The target is bacteriohemerythrin from Chloroflexota.

Target sequence: MYTPKELLWRDEMTTGVVELDAQHKYLIDFFNDLGYSIKRKFDPVDISKVLKVMKYYAEWHFHQEEECMLRYHCPVAEKNIKAHAVFMDKFIEYQREYEQSGGSVDLAVRIHKELSDWIMNHIMVVDTELSLYAQ

Starting nanobody, numbered sequentially rather than by an antibody scheme: QVQLVESGGGLVQAGDSLRLSCAASGRTFSIRRLGWFRQAPGKERERVASINLLLGIIDYADSVKGRFTISRDNAKRTLYLQMNTLKPEDTAVYYCAANVSLDTEYWGQGTQVTVSS

A model of the two together, with the target as the first chain:
Amino acid sequence: MYTPKELLWRDEMTTGVVELDAQHKYLIDFFNDLGYSIKRKFDPVDISKVLKVMKYYAEWHFHQEEECMLRYHCPVAEKNIKAHAVFMDKFIEYQREYEQSGGSVDLAVRIHKELSDWIMNHIMVVDTELSLYAQ
Amino acid sequence: QVQLVESGGGLVQAGDSLRLSCAASGRTFSIRRLGWFRQAPGKERERVASINLLLGIIDYADSVKGRFTISRDNAKRTLYLQMNTLKPEDTAVYYCAANVSLDTEYWGQGTQVTVSS
Repeated sequence: MYTPKELLWRDEMTTGVVELDAQHKYLIDFFNDLGYSIKRKFDPVDISKVLKVMKYYAEWHFHQEEECMLRYHCPVAEKNIKAHAVFMDKFIEYQREYEQSGGSVDLAVRIHKELSDWIMNHIMVVDTELSLYAQ
Repeated sequence: QVQLVESGGGLVQAGDSLRLSCAASGRTFSIRRLGWFRQAPGKERERVASINLLLGIIDYADSVKGRFTISRDNAKRTLYLQMNTLKPEDTAVYYCAANVSLDTEYWGQGTQVTVSS
């Protein structure tokens, strides 16, 4: 039986941009709250609400981060914009699948794992490039 | 290390209102979600209402929507549950819970609510 895994902030994830680091910590907290709601078997309507808010927050955060990378002339800025677009398309697809399934618990667990794994790796590998350019 | 203390339970008649309080102390800044759960004799503990403290998202079990209202006072570190139009089916021990992480959750001792017909 699979349960959502707790995500932890690591200092190595620091971008050096205070606002973005705070936003990354909020994203981690959102994924952990989604995991809690799945573990506690919240009604599908409530889990869908959490997913919707996470989607809006992620979209807003990605926009802030993209503007920041362009301002600092970070070489991965265009790659990051494209990666964010792919992630958002995937998020929308998962949200639709969850609703169409009538709130499948197995699907909710998979969505949590897939999206959180992506975001943690993306922050660690791509977003930290800002630390080299944001002075 | 979060401590939770519930109060406000009691015996009431169907149709009455009751307000539960939960005082939180200790490392309260680490709490991600506060909620009310209840357990009737012979039944599993079930969610009644909760607040995600990061986003202010509030959720209710279907059985209490429109009758119960969850709220909090940050200054007093107190969670409330206003229970209106009480039914015999609402009879249970009501627990306050504070979720800190996926595997760490603190519970109060509970307060009995009994609704007679």

All the structures and binding outcomes that follow are computed, and none has been measured.

Is the Leu102→Met mutant predicted to be the better binder? Yes, it is predicted to bind better, and it becomes the running best. In the binder's CDR3, Leu102 lies against the target's Pro4, Lys5, Glu6, Gly35 and Tyr36, where the N-terminal stretch meets a helix. Methionine keeps that packing and also reaches the target's Asn32, though its backbone gives up a hydrogen bond to Glu6. Nearby, the binder's Ser101 gains a hydrogen bond to Glu6, and its Arg32 moves its salt bridge from Glu6 to Asp29. A longer, unbranched hydrophobic side chain probably follows this uneven surface more closely.

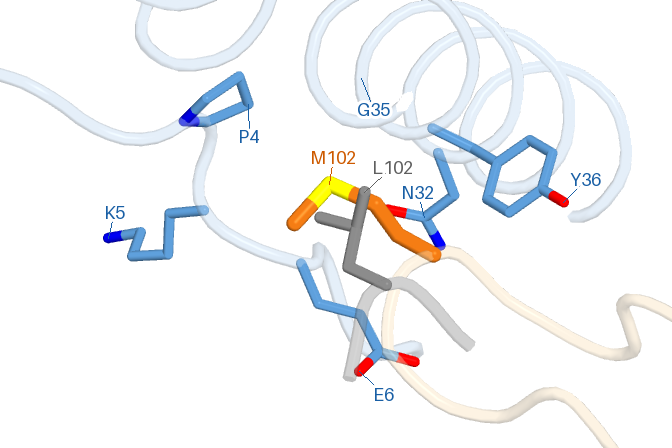
Leu102→Met beside the target's Pro4, Lys5, Glu6, Asn32, Gly35 and Tyr36, with the old side chain gray, the new one orange and target residues blue. Dashes in these pictures mark polar contacts in a single prediction; the discussion ignores those that don't recur across predictions.

Does Arg33→Tyr + Leu54→Ile do anything to binding at all? Yes, it is predicted to weaken it greatly. In the running best, Arg33 of CDR1 forms a salt bridge with the target's Asp33 and rests on Tyr36 and Phe42, while Leu54 of CDR2 covers the target's Tyr26, Asp29 and Phe30. Tyrosine removes the charge, and isoleucine moves a branch next to the backbone. The mutant has no reliably modelled placement on the target, so we cannot read its contacts or blame either swap alone.

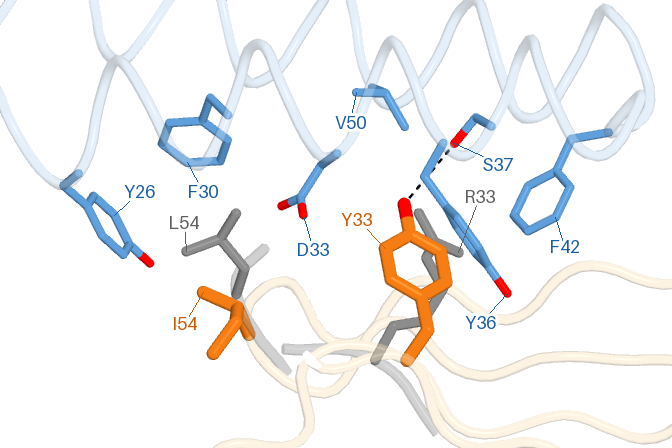
Arg33→Tyr + Leu54→Ile, with the target's Tyr26, Phe30, Asp33, Tyr36, Ser37, Phe42 and Val50.

Could Leu54→Pro cost the binder some of its grip? Yes, the predicted grip loosens. Proline still touches the target's Asp29 but no longer reaches the rings of Tyr26 and Phe30. Its neighbor in the binder, Leu55, leaves the target's Val50 and Val53 and lies against the acidic Asp29 and Asp33. Proline is short and constrains the backbone, so it likely both uncovers the aromatic patch and pulls the loop off its hydrophobic footing.

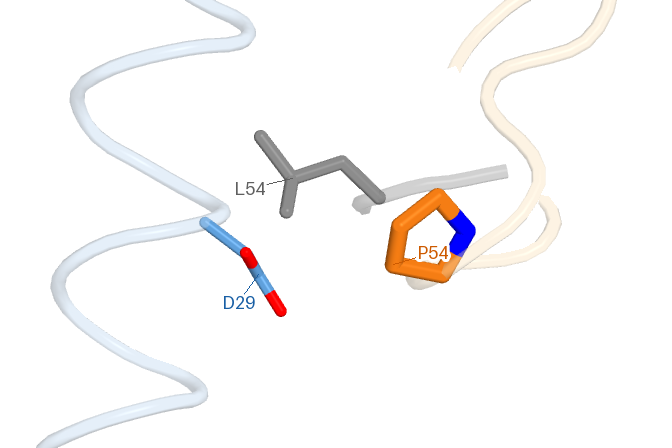
Leu54→Pro near the target's Asp29, with the old binder laid onto the new pose.

Is Asp59→Gln + Met102→Asn predicted to improve on the running best? No, it is predicted to be far worse. The binder's Asp59, in CDR2, touches the target's Phe42 and sits close to the like charge of Asp46, a repulsion that glutamine should relieve. Asparagine, meanwhile, is shorter and more polar than the methionine that spans the surface from the target's Pro4 to Tyr36. Losing that packing is a plausible cost, but no trustworthy pose emerges and the swaps cannot be separated.

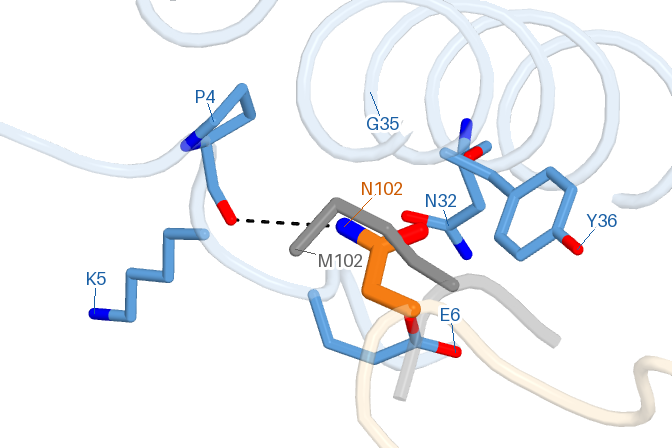
Met102→Asn, with the target's Pro4, Lys5, Glu6, Asn32, Gly35 and Tyr36.

Does Leu54→Gly + Asp103→Thr change binding? Yes, the predicted binding is much weaker. Glycine makes a backbone hydrogen bond to the target's Tyr26 but has no side chain to cover the aromatic patch, and the binder's Leu55 again leaves Val50 and Val53. In CDR3, threonine escapes Asp103's repulsion with the target's Glu6 but also forfeits its salt bridge to Lys39. Either loss could matter, and the one in CDR2 echoes what proline does.

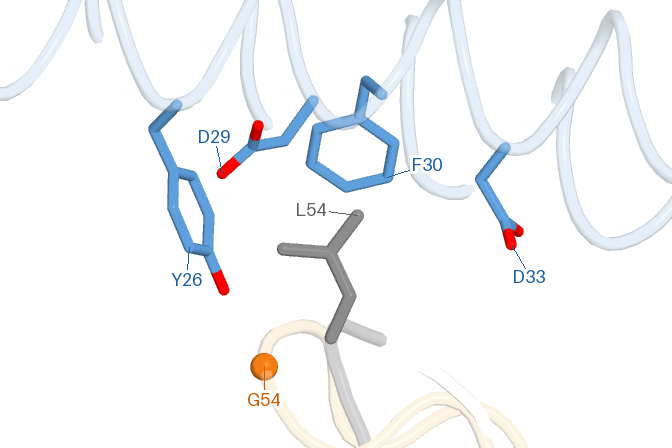
Leu54→Gly, with the target's Tyr26, Asp29, Phe30 and Asp33.

Could Leu54→Ile + Asn99→Asp loosen the binder's hold? Yes, the modelled hold loosens sharply. Asp99, in CDR3, keeps asparagine's contact with the target's Tyr36 and adds a salt bridge to Arg40, which looks attractive on its own. But Ile54 here packs only against the target's Asp29, and the binder loses the contact of Leu55 with Val50, that of Arg33 with Phe42, and the salt bridge from framework Arg47 to Asp43. The new charge pair apparently cannot make up for these losses, whichever swap causes them.

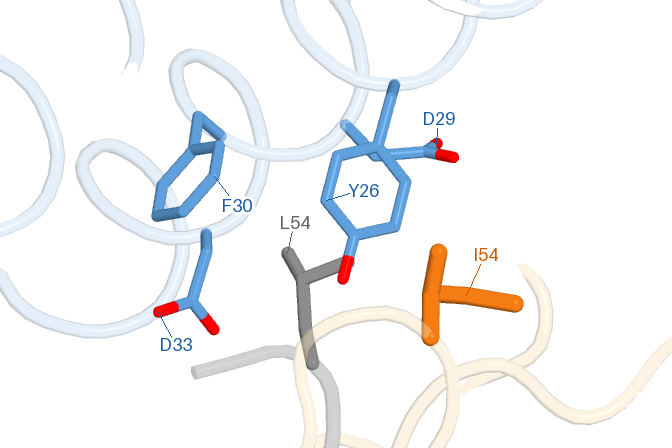
Leu54→Ile, with the target's Tyr26, Asp29, Phe30 and Asp33.

Is Leu54→Ile + Leu55→Ala predicted to be the better binder? Yes, it is predicted to be better, and both swaps join Met102 in the running best. Ile54 now packs against the target's Asp29, Phe30 and Asp33, with a backbone hydrogen bond to Tyr26. Ala55 keeps leucine's contacts with the target's Phe30 and Val53 while giving up Val50. The binder's Arg33 gains a salt bridge to Asp46, although its Arg47 lets go of Phe42 and Asp43. Isoleucine fares badly in the mutants that retain Leu55, so a smaller neighbor may give it room to settle. Those mutants carry other swaps too, which leaves this an inference.

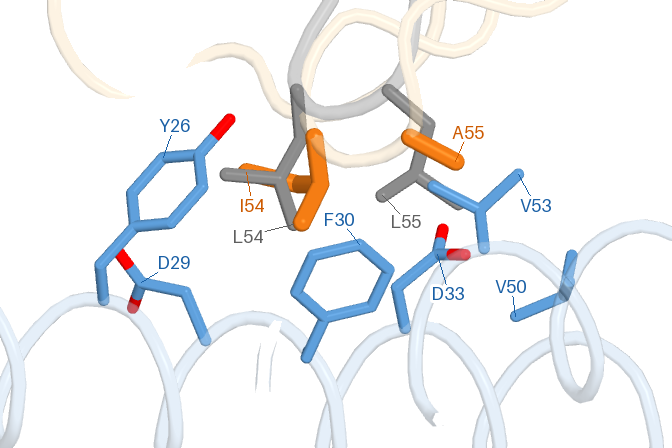
Leu54→Ile + Leu55→Ala, with the target's Tyr26, Asp29, Phe30, Asp33, Val50 and Val53.

What does Ala55→Ser + Ile57→Arg do to binding? It is predicted to weaken it severely, and the complex can no longer be modelled with confidence. In the running best, Ala55 faces the target's Phe30 and Val53, and Ile57, also in CDR2, lies along the target's Lys49, Val50 and Val53. The swaps bring a hydroxyl and a positive charge to a largely hydrophobic surface with a lysine at its edge. Either could be a poor match there.

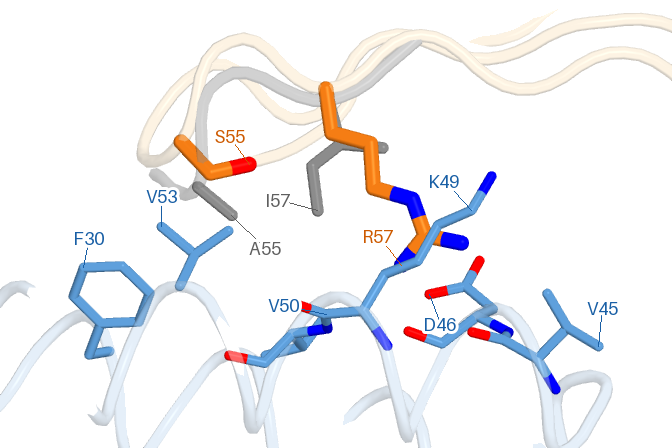
Ala55→Ser + Ile57→Arg laid onto the earlier design's pose, with the target's Phe30, Val45, Asp46, Lys49, Val50 and Val53.

Could Ala55→Val + Thr104→Ile cost the binder some grip? Yes, a great deal in the prediction, and the binder adopts a different pose. Val55 touches the target's Val50 and Val53 but loses Phe30. In CDR3, Thr104 only grazes the target's Arg40, and isoleucine finds no lasting partner. Valine's branch may sit awkwardly beside Ile54, suggesting that hydrophobicity alone is not enough at position 55, though the second swap may also contribute.

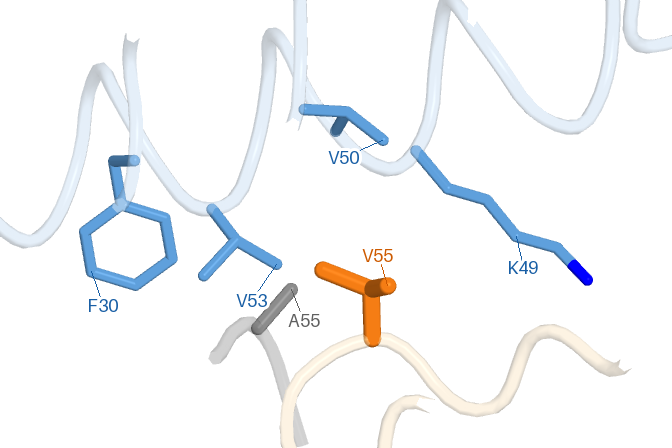
Ala55→Val, with the target's Phe30, Lys49, Val50 and Val53.

Is Ala55→Trp + Thr104→Gln predicted to bind better? No, it is predicted to bind far worse. Tryptophan keeps the target's Phe30 and Val53 and extends to the target's Tyr57, while Gln104 makes no persistent contact. Elsewhere, the binder loses the salt bridges from Arg32 to Glu6 and from Arg33 to Asp46, and regains the one from Arg47 to Asp43. These trades do not clearly explain so large a drop. The bulky ring may disturb how CDR2 sits, but again position 104 changes with it.

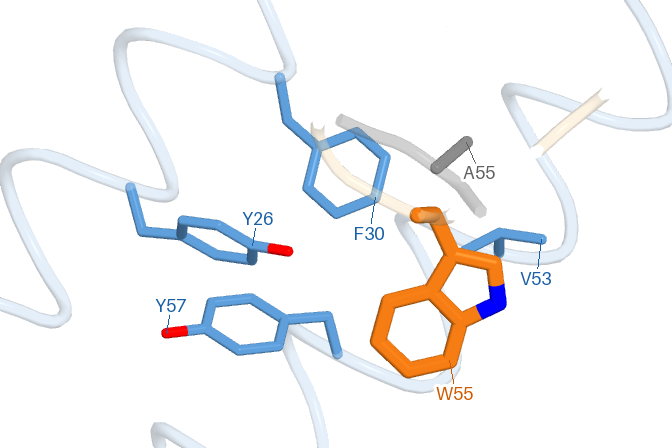
Ala55→Trp, with the target's Tyr26, Phe30, Val53 and Tyr57.

Does Arg33→His + Ser101→His affect binding at all? Yes, it weakens the predicted binding greatly. His33 preserves the packing against the target's Tyr36 and Phe42, but arginine's salt bridges to Asp33 and Asp46 give way to a hydrogen bond with Asp33. In CDR3, where Ser101 merely brushes the target's Glu6 and Tyr36, histidine forms a hydrogen bond to Glu6. One reading is that His33 surrenders the charge pairing without finding new packing in return, although His101 may carry its own cost.

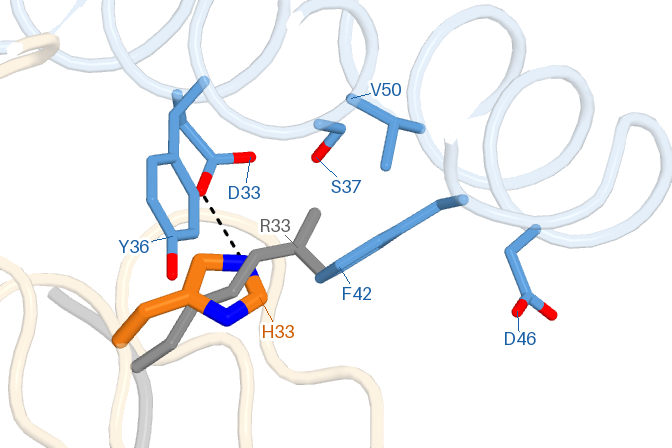
Arg33→His, with the target's Asp33, Tyr36, Ser37, Phe42, Asp46 and Val50.

Could Asn52→Leu + Ser101→Tyr weaken the binder's grip? Yes, the computed grip is far looser, and the binder docks differently. Asn52, in CDR2, hydrogen bonds to the target's Asp33. Leucine packs against Asp33, Tyr36 and Phe42 but cannot supply that bond, and Tyr101 ends up against the target's Asp29. A nonpolar side chain beside a carboxylate may be unfavorable, and so may a large ring at position 101, where histidine is also part of a losing pair.

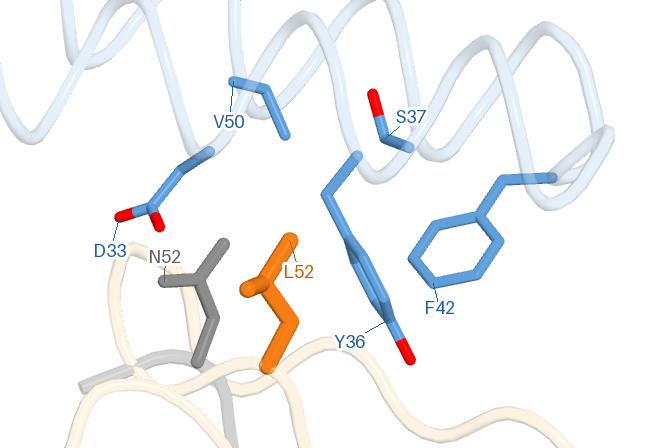
Asn52→Leu, with the target's Asp33, Tyr36, Ser37, Phe42 and Val50.

Is Ile57→Leu + Ser101→Asp predicted to be the better binder? No, it is predicted to be comparable, so the running best stays. Leucine covers the target's Lys49, Val50 and Val53 just as isoleucine does, and Asp101, like serine, hardly meets Glu6 or Tyr36. With the contacts essentially unchanged, both swaps seem tolerated in this pose.

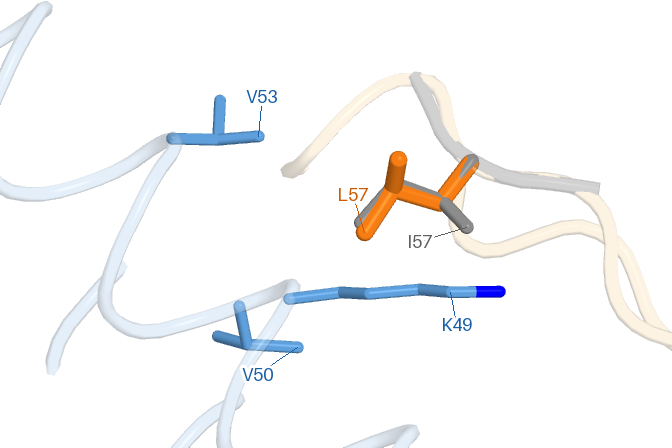
Ile57→Leu, with the target's Lys49, Val50 and Val53.

Does Arg33→Tyr + Leu53→Tyr do anything to binding? Yes, it is predicted to strengthen it, and the mutant becomes the running best. The pose shifts, and Tyr33 lies against the target's Tyr36 and Arg40, giving up arginine's salt bridges and its contact with Phe42. Position 53, in CDR2, stays marginal, with leucine grazing the target's Tyr26 and tyrosine grazing Asp33. The binder's Arg32 now packs on Tyr36, its framework Phe37 meets Arg40, and its Arg47 hydrogen bonds to the backbone of Lys41. Together these apparently outweigh the losses, which include hydrogen bonds from the binder's Asn52 to Asp33 and from Ile54 to Tyr26. An aromatic ring suits tyrosine and arginine partners, but Tyr33 also appears in an earlier losing mutant, so any benefit probably depends on the accompanying CDR2 residues.

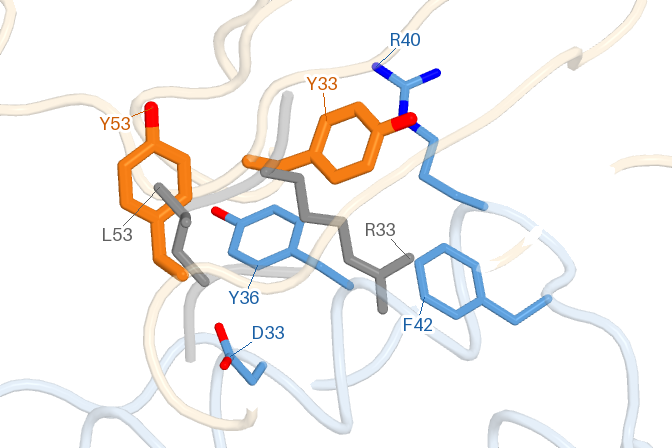
Arg33→Tyr + Leu53→Tyr, with the target's Asp33, Tyr36, Arg40 and Phe42 and the old binder laid onto the new pose.

Could Ile57→Leu, on its own, cost this running best some grip? Yes, the predicted grip loosens greatly. In the shifted pose, Ile57 rests on the target's Asp46, Lys49 and Val50, and leucine fails to reach Asp46. Across the interface, the binder's Arg47 stops packing on Lys41, and Met102 moves a backbone hydrogen bond from Tyr36 to Lys39. These modest changes only partly explain the drop. Since the same swap looks harmless alongside Asp101 in the earlier pose, the new arrangement seems more demanding about shape here.

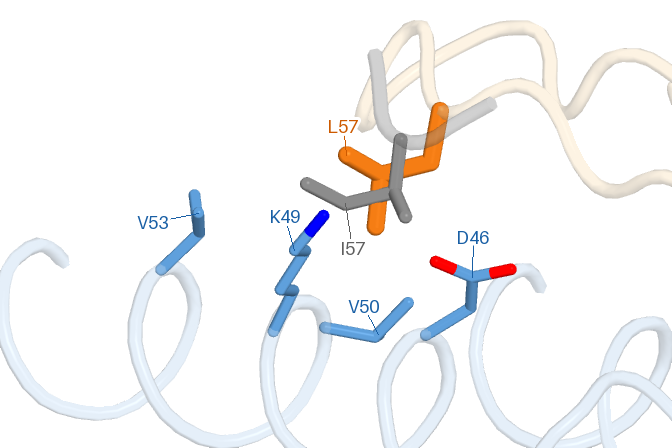
Ile57→Leu, with the target's Asp46, Lys49, Val50 and Val53.

The overall best design therefore carries Arg33→Tyr + Leu53→Tyr + Leu54→Ile + Leu55→Ala + Leu102→Met. It is predicted to bind far better than the starting nanobody, with a confidently modelled interface.

Final sequence: QVQLVESGGGLVQAGDSLRLSCAASGRTFSIRYLGWFRQAPGKERERVASINYIAGIIDYADSVKGRFTISRDNAKRTLYLQMNTLKPEDTAVYYCAANVSMDTEYWGQGTQVTVSS

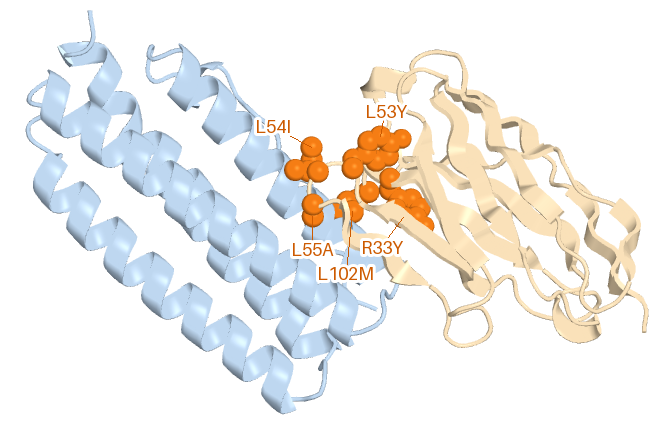
The whole final complex, with the target pale blue, the binder pale orange and the side chains that differ from the start as orange spheres.

So what does this target want from a binder? The predictions favor a closely fitted hydrophobic CDR2, with Ile54 over the target's Tyr26 and Phe30, a small Ala55 against Phe30 and Val50, and Ile57 along Asp46, Lys49 and Val50. They favor a long, flexible Met102 between the target's Glu6 and Tyr36 and, with this CDR2 including Tyr53, an aromatic Tyr33 against Tyr36 and Arg40. Polar partners complete the modelled interface: the binder's Asn52 hydrogen bonds to Ser37, its Asn99 and Glu105 engage Arg40, and its Arg32 and Lys65 pair with Asp29 and Asp43.

The predictions most directly disfavor proline at binder position 54 and, in the final pose, leucine at 57. Paired swaps also caution against glycine at 54, polar or larger replacements for Ala55, a positive charge at 57, leucine at 52, rings at 101 and a short polar residue at 102. Throughout, they favor side chains that fit together with their neighbors over those that merely add a contact.